User: The target is a DUF6894 domain-containing protein from Methylobacteriaceae.

Target sequence: MARYRFHATNGYACVFDAQGKDIRVPARLVRRADEVAQAVMSSLDDQEDWSQWHVSVHDLSGRRVLVKPFVSG

Starting nanobody, numbered sequentially along the chain: QVQLVESGGGSVQPGGSLRLSCVVSGYDLEKHSHGWFRQVPGKGLEWVSGINWPDSRIYYADSVKGRFTISQDNAKNTVYLQMNSLKPEDTAMYYCAAFQEIAHGLILVFYWGKGTQVTVSS

A model of the two together, with the target as the first chain:
Amino acid sequence: MARYRFHATNGYACVFDAQGKDIRVPARLVRRADEVAQAVMSSLDDQEDWSQWHVSVHDLSGRRVLVKPFVSG
Amino acid sequence: QVQLVESGGGSVQPGGSLRLSCVVSGYDLEKHSHGWFRQVPGKGLEWVSGINWPDSRIYYADSVKGRFTISQDNAKNTVYLQMNSLKPEDTAMYYCAAFQEIAHGLILVFYWGKGTQVTVSS
Repeated sequence: MARYRFHATNGYACVFDAQGKDIRVPARLVRRADEVAQAVMSSLDDQEDWSQWHVSVHDLSGRRVLVKPFVSG
Repeated sequence: QVQLVESGGGSVQPGGSLRLSCVVSGYDLEKHSHGWFRQVPGKGLEWVSGINWPDSRIYYADSVKGRFTISQDNAKNTVYLQMNSLKPEDTAMYYCAAFQEIAHGLILVFYWGKGTQVTVSS
């Protein structure tokens, strides 16, 4: 089990994960990334172009372990 | 025009204290969340502390809890960071930021200051 941070960005705006999340199994990284993307989309203006947004997942050493776009395609 | 201007940085010995100030202009400080980030050269940006609006909840990174205190003075449009018991690892460029908490622990920064340097060394 390790802690990861799930930041979201489109290159201009950035949502920082100030708290992080303890993840026990690798499949949960993808699930949490999707939860973060959904939280961002539901909290911000629904006219935003989400095609440019992605979640960047980092371990505590700062290494990026996953990049997941908000939307497929 | 929006500006966040930090001051109060400098050099201190380990165990010393500094108080950072961030004067905001172009918007009402009391209607927004504010916080501090820091960047050690060659390292990523680290969140340090924040005061959330509208609930006034205060957050600290684990590495600074008990040593740093965030506050604000709405009449002066100023956010403060009191830093006590400073350690060499606190050496960094400190940035004031205006942010919005969009979910627990997820913060969107929409204004940044220019930064003020804090150096802790013998």

Advisor: All structures and binding effects here are model predictions, not experimental findings.

User: Evaluate the effect of G105V+I107W on the binder's affinity.

Advisor: Predicted affinity decreases. In the starting design, CDR3 residues G105 and I107 form backbone hydrogen bonds with the target's A18 and F16, respectively. The variant cannot be placed reliably. Added bulk may disturb this backbone pairing, though either change could be responsible.

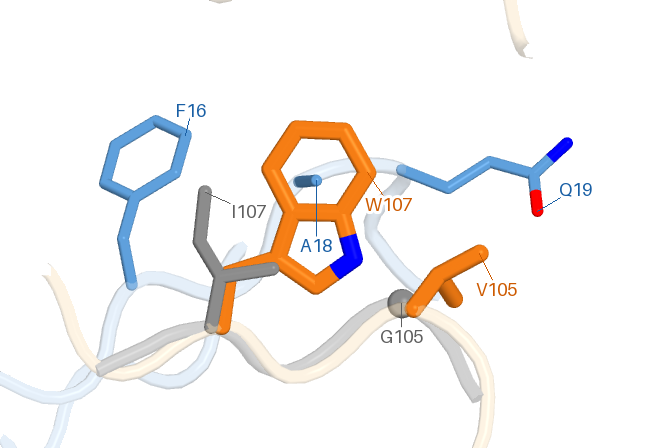
G105V+I107W near target F16, A18 and Q19, with old side chains gray, new ones orange and target residues blue. In every panel, a dashed line is a polar contact in that particular model; the text follows the consensus of the predictions, so the two can differ.

User: Can I order A103L+L106S without worrying about losing binding?

Advisor: No, binding is predicted to drop sharply. In CDR3, A103 only grazes the target's A39, while L106 rests against target D17 and V36, bridging a strand and a helix. No dependable pose emerges. Serine probably gives up that nonpolar bridge, and leucine at 103 may crowd the helix.

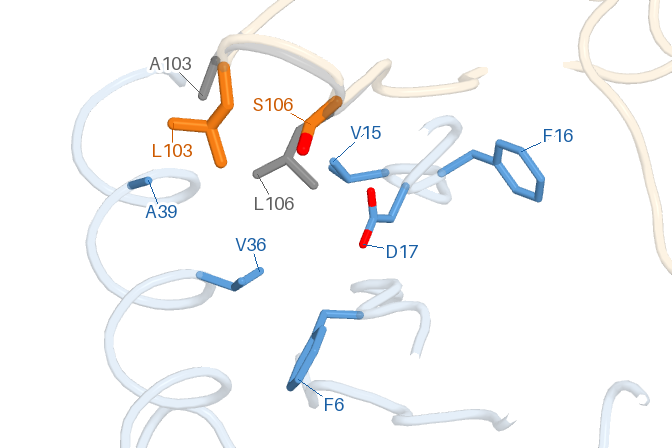
A103L+L106S near target D17, V36 and A39.

User: Does Q100R+V109I bind more tightly than the starting design?

Advisor: Yes, it is predicted to bind more tightly and becomes the current lead. In CDR3, Q100 has no stable contact, whereas the longer arginine just reaches target S43 and L44. I109 keeps valine's backbone hydrogen bond to target C14 but loses its contact with target F16. In the binder's framework, W47 gains contact with F16 and W112 loses it. These small shifts don't clearly explain the gain.

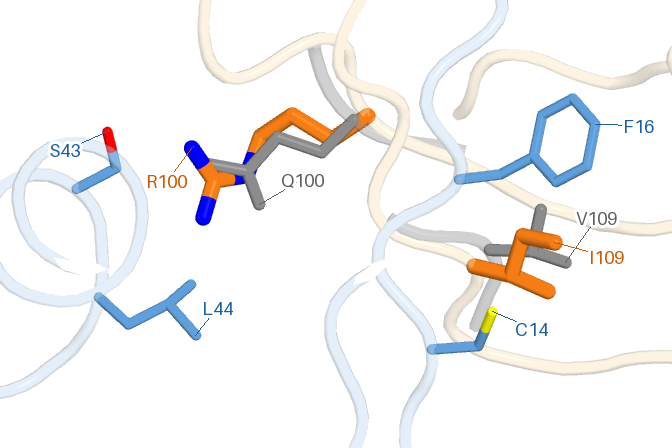
Q100R+V109I near target C14, F16, S43 and L44.

User: Where does I58T+I102L land relative to the current lead?

Advisor: Far below it in the predictions, with no reliable pose. I58, in CDR2, has no lasting target contact. I102, in CDR3, nestles against target V15, V40 and S43 and makes a backbone hydrogen bond with S43. Leucine branches differently and might fit less well, but this pair cannot establish that.

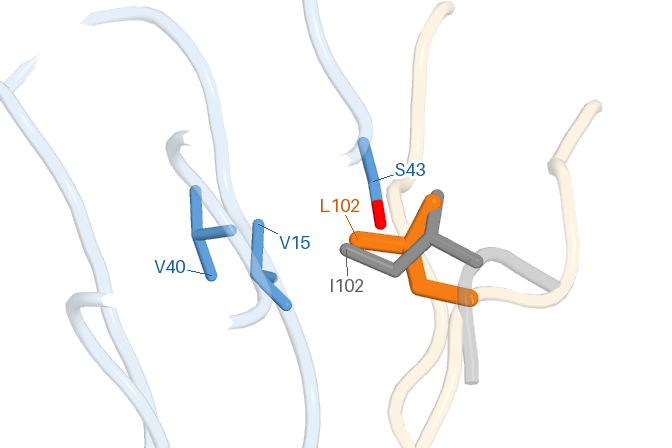
I102L near target V15, V40 and S43.

User: How does R100S+H104S affect the thermodynamic favourability of binding?

Advisor: It is predicted to go down. Serine at binder position 100 loses arginine's light touch on target S43 and L44. At 104, in CDR3, serine keeps the hydrogen bond to target Q19 but lacks the histidine ring's packing against it. Both shorter side chains cover less of the target, which may explain the decline.

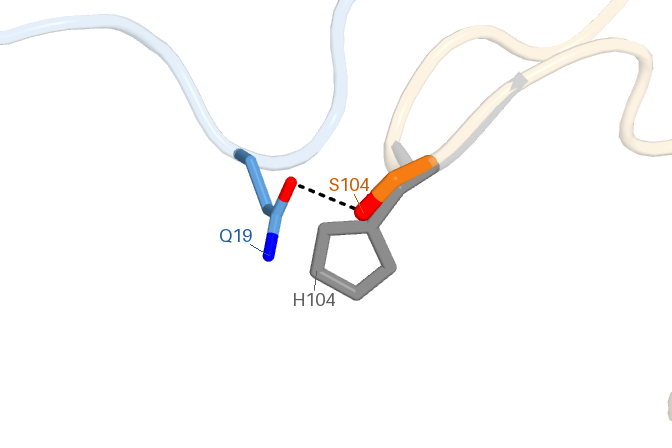
H104S beside target Q19.

User: Evaluate the effect of I102L+L108Y on affinity.

Advisor: There is no discernible predicted effect, and the current lead stays. Binder L102 still meets target V15 and S43 and adds L44, but loses V40 and the hydrogen bond to S43. In CDR3, Y108 keeps leucine's contact with target V15 and also reaches L44. Binder L106 gains V15, while H104 lets go of target Q19. New nonpolar contacts plausibly offset the losses.

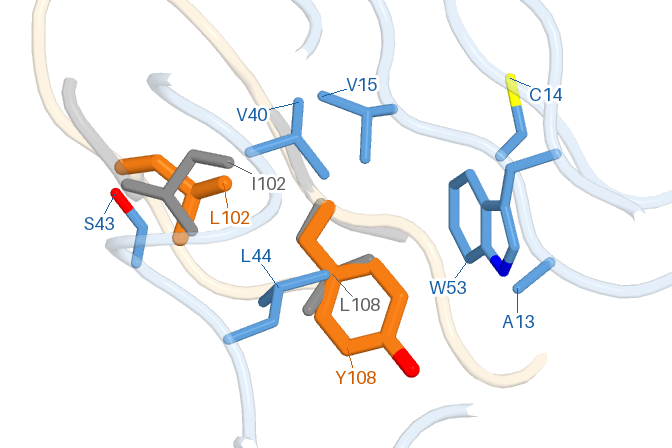
I102L+L108Y near target V15, V40, S43 and L44.

User: Can I order G105Y+I107A without risking binding?

Advisor: No, binding is expected to drop. Both binder positions keep their backbone hydrogen bonds, to target A18 and F16, so the pairing can survive without glycine at 105. Y105 now leans on target Q19, while binder H104 stops packing there. Tyrosine may displace the histidine, or alanine may offer too little nonpolar surface.

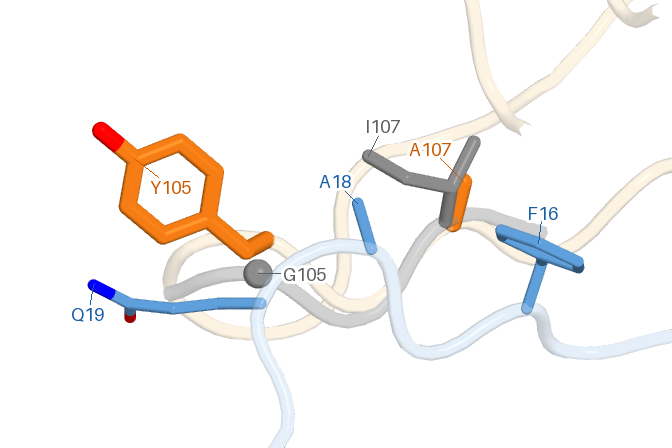
G105Y+I107A near target F16, A18 and Q19.

User: Does H104L+L106V bind more tightly than the current lead?

Advisor: No, predicted binding is much weaker, and the pose is uncertain. Leucine's side chain cannot reproduce the hydrogen bond from binder H104 to target Q19. Valine remains nonpolar but may be too short to span target D17 and V36 as L106 does.

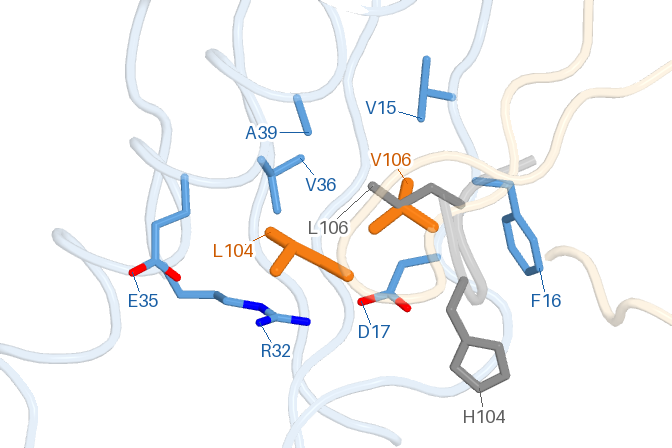
H104L+L106V near target D17, E35, V36 and A39.

User: Where does I102T+L106F land relative to the current lead?

Advisor: Far below it, as modelled, with no trustworthy placement. Threonine brings a hydroxyl to the position where binder I102 meets the target's nonpolar V15 and V40. Phenylalanine puts a rigid ring where L106 fits against target D17 and V36. Either the polarity or the bulk could be costly.

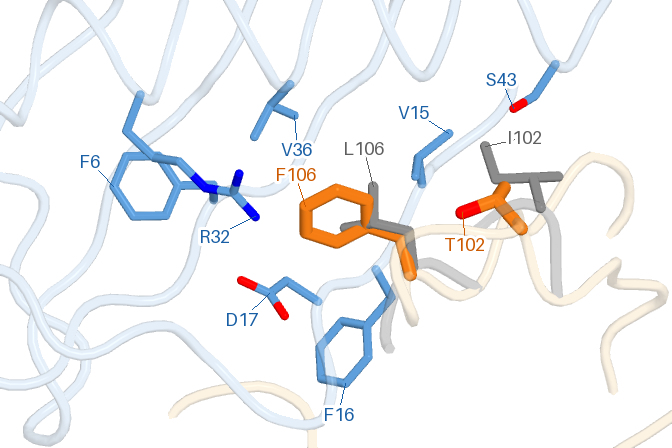
I102T+L106F near target V15, D17, V36 and S43.

User: How does I107T+I109F affect the favourability of binding?

Advisor: It falls steeply in the predictions. In the current lead, these positions pair through their backbones with target F16 and C14, but the variant has no credible pose. Side chains can matter even at backbone contacts: threonine reduces nonpolar surface, and phenylalanine may be hard to accommodate along the strand.

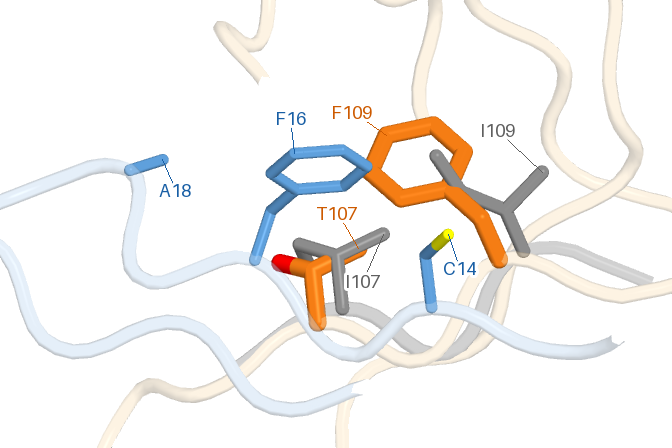
I107T+I109F near target C14, F16 and A18.

User: Evaluate the effect of R100W+G105I on affinity.

Advisor: Predicted affinity decreases greatly, and the binding geometry is unresolved. Tryptophan replaces the flexible arginine that brushes target S43 and L44. Isoleucine adds a branch next to the backbone where binder G105 bonds to target A18. Since tyrosine preserves that bond, branching may matter more than size, although the change at 100 confounds this.

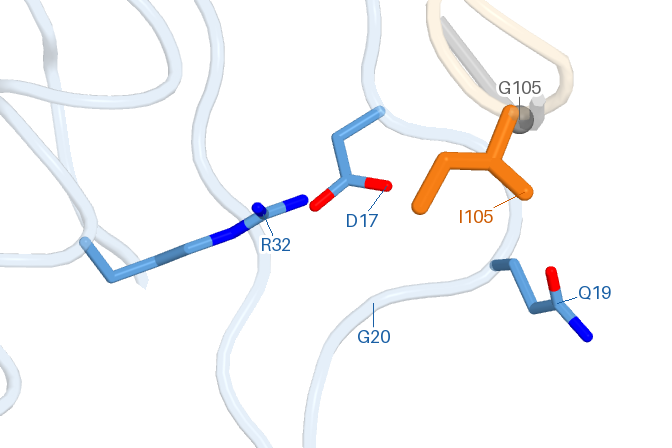
G105I near target D17, Q19, G20 and R32.

User: Can I order I102N+I109L without worrying about binding?

Advisor: No, a large loss is predicted, with no settled pose. Asparagine puts a polar amide at the binder position facing target V15 and V40, probably a poor match. Leucine removes the branching near the backbone that suits a strand, and might loosen position 109's pairing with target C14.

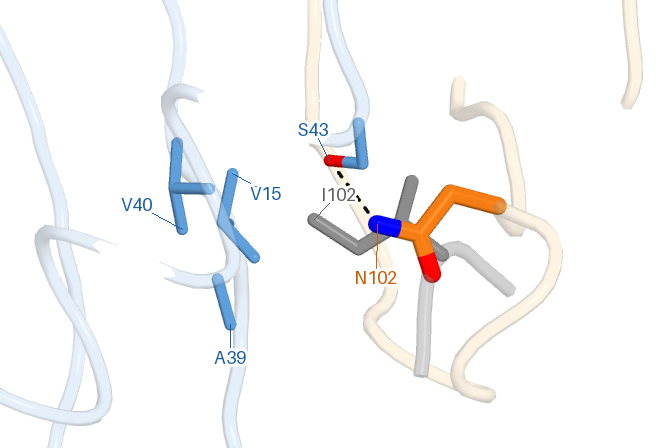
I102N near target V15, A39, V40 and S43.

User: Does I107L+I109V bind more tightly than the current lead?

Advisor: Yes, it is predicted to bind much more tightly and becomes the current lead. Binder L107 keeps the backbone hydrogen bond to target F16 and adds packing against A18. V109, the original residue restored, retains the bond to target C14, and binder I102 now also reaches target L44. Leucine's shape may suit the surface at A18 better, but the two changes share the credit.

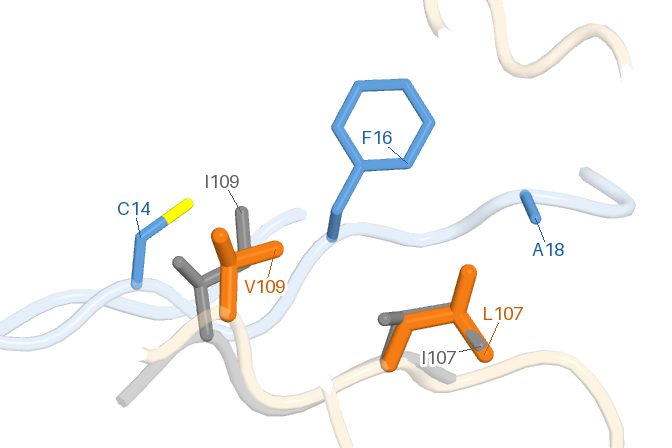
I107L+I109V near target C14, F16 and A18.

User: Where does H32Y+I58T land relative to the current lead?

Advisor: Above it in the predictions, so it takes over as the current lead. Neither position 32 in CDR1 nor 58 in CDR2 holds a persistent target contact, before or after. The contacts don't explain the gain, which might come from effects within the nanobody. I58T also appears in an earlier unfavourable pair, so its own contribution is unclear.

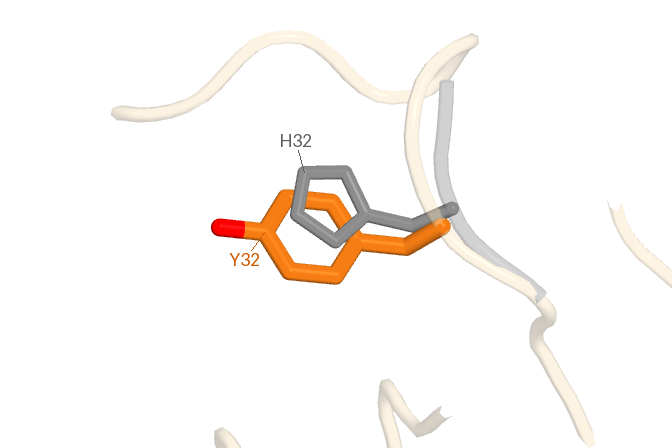
H32Y, with no target residue close enough to be drawn.

User: How does G105L+L107R affect the favourability of binding?

Advisor: It is predicted to go down sharply, and the variant cannot be positioned with confidence. Arginine puts a charge where binder L107 lies against the target's nonpolar A18 and bonds to F16. Leucine at 105 may also crowd the backbone pairing with A18.

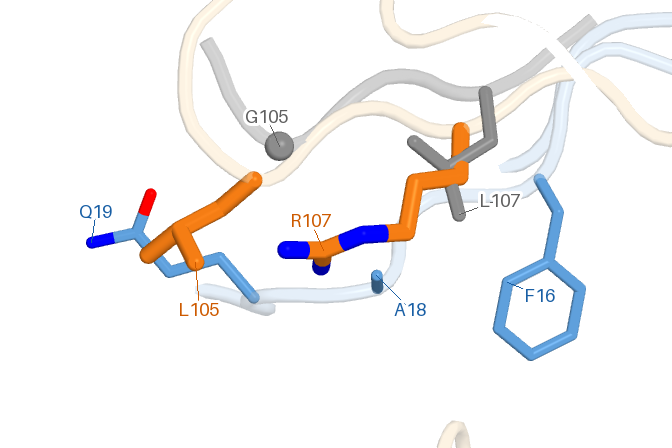
G105L+L107R laid onto the earlier design's pose, near target F16, A18 and Q19.

User: Evaluate the effect of I102L+L107F on affinity.

Advisor: Predicted affinity decreases greatly. Binder L102 keeps its contacts with target V15, V40, S43 and L44 but loses the hydrogen bond to S43. F107 retains leucine's bond to target F16 and its contact with A18. Farther away, framework G44 loses a backbone hydrogen bond to target S61. The lost bonds suggest a subtly shifted fit, though they may not account for so large a drop.

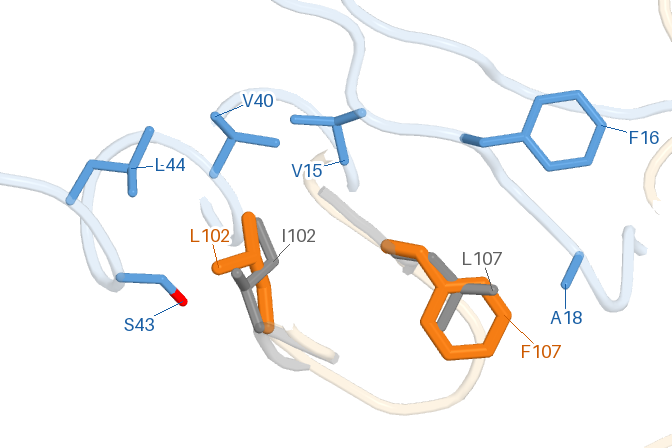
I102L+L107F near target V15, F16, A18, V40, S43 and L44.

User: Can I order L108R+V109H without risking binding?

Advisor: No, binding is expected to fall substantially, and no reliable pose is found. Binder L108 lightly contacts target C14, V15 and L44, while V109 pairs with the backbone of C14. A charged arginine and a polar ring probably suit this largely nonpolar stretch poorly.

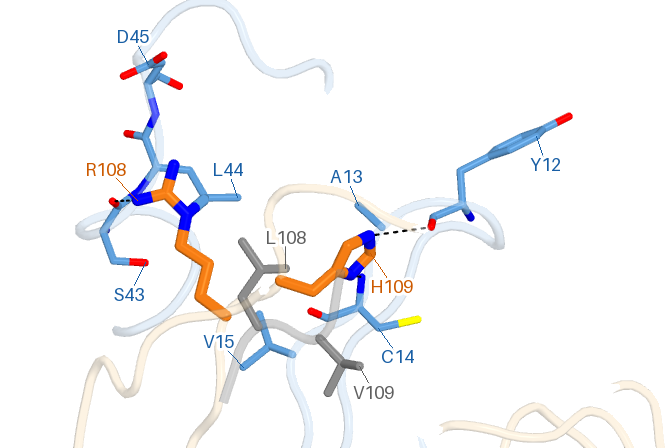
L108R+V109H near target C14, V15 and L44.

User: Does G105I+L106E bind more tightly than the current lead?

Advisor: No, modelled binding is far weaker, with an indeterminate pose. Glutamate replaces the binder leucine lying against target D17 and V36, so it could repel the aspartate and sacrifice nonpolar packing. Isoleucine at 105 again adds bulk beside the backbone bond to target A18.

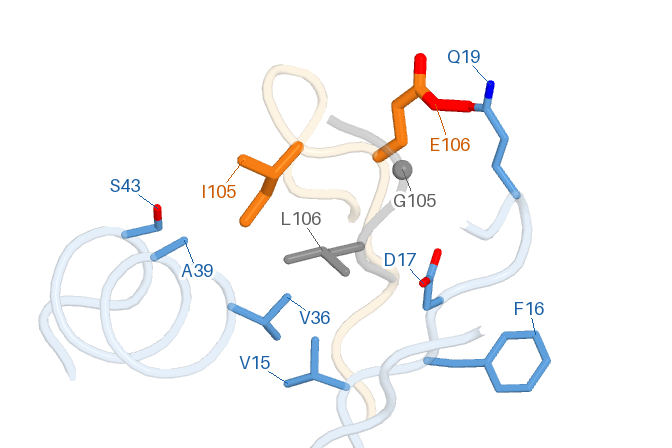
G105I+L106E near target D17, Q19 and V36.

User: Where does I102V+L107D land relative to the current lead?

Advisor: Far below it in the predictions, without a convincing pose. Valine is shorter than binder I102 and may underfill the space among target V15, V40, S43 and L44. Aspartate swaps L107's nonpolar contact with target A18 for a charge that would be costly to bury.

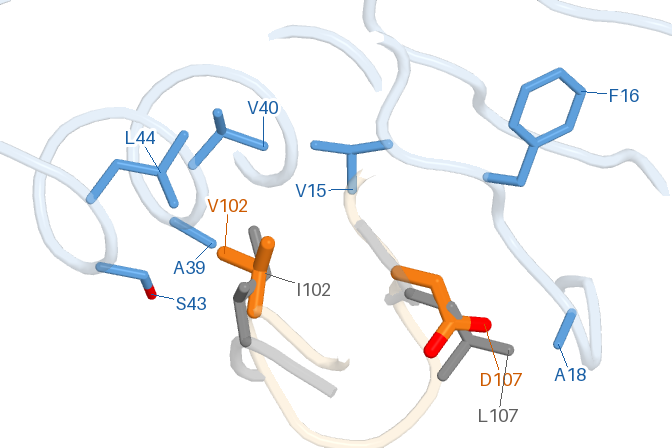
I102V+L107D near target V15, F16, A18, V40 and L44.

User: Which design is best overall, and what does this target want from a binder?

Advisor: The best carries H32Y+I58T+Q100R+I107L. It is predicted to bind far better than the start, with a confidently modelled interface.

Its sequence is: QVQLVESGGGSVQPGGSLRLSCVVSGYDLEKYSHGWFRQVPGKGLEWVSGINWPDSRTYYADSVKGRFTISQDNAKNTVYLQMNSLKPEDTAMYYCAAFREIAHGLLLVFYWGKGTQVTVSS

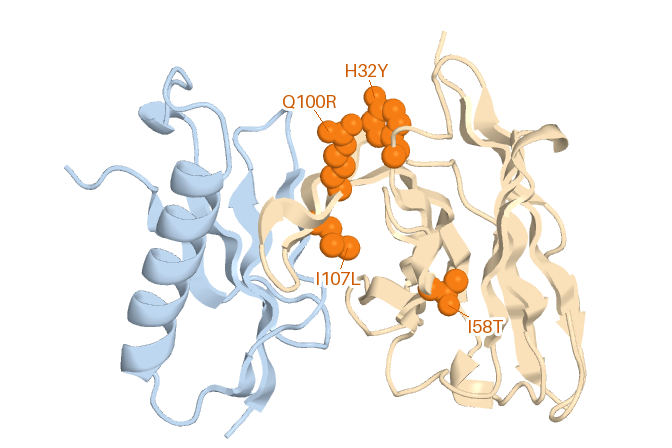
The whole final complex, with the target pale blue, the binder pale orange and side chains that differ from the start as orange spheres.

The predictions favor a CDR3 that pairs with the target's strand and adjoining loop: binder G105, L107 and V109 bond through their backbones to target A18, F16 and C14. The preferred residues are glycine at 105, leucine at 107 and a compact, branched side chain at 109.

They also favor mid-sized nonpolar side chains between the target's strand and helix, with I102 against V15, V40, S43 and L44, and L106 against D17 and V36. Leucine at 102 holds level only alongside Y108. At the margins, the best design keeps H104 for its hydrogen bond to target Q19, along with R100. The framework contributes too: F37 and L45 cover target F16, W47 meets A18, and G44 bonds to the backbone at L60 and S61. Y32 and T58 help as a pair, for reasons the contacts don't show.

The predictions argue against polar or charged side chains at binder positions 102 and 106 to 109, large rings at 106, 107 or 109, and bulky replacements for G105. Because every change comes in a pair, these preferences for individual positions remain inferences.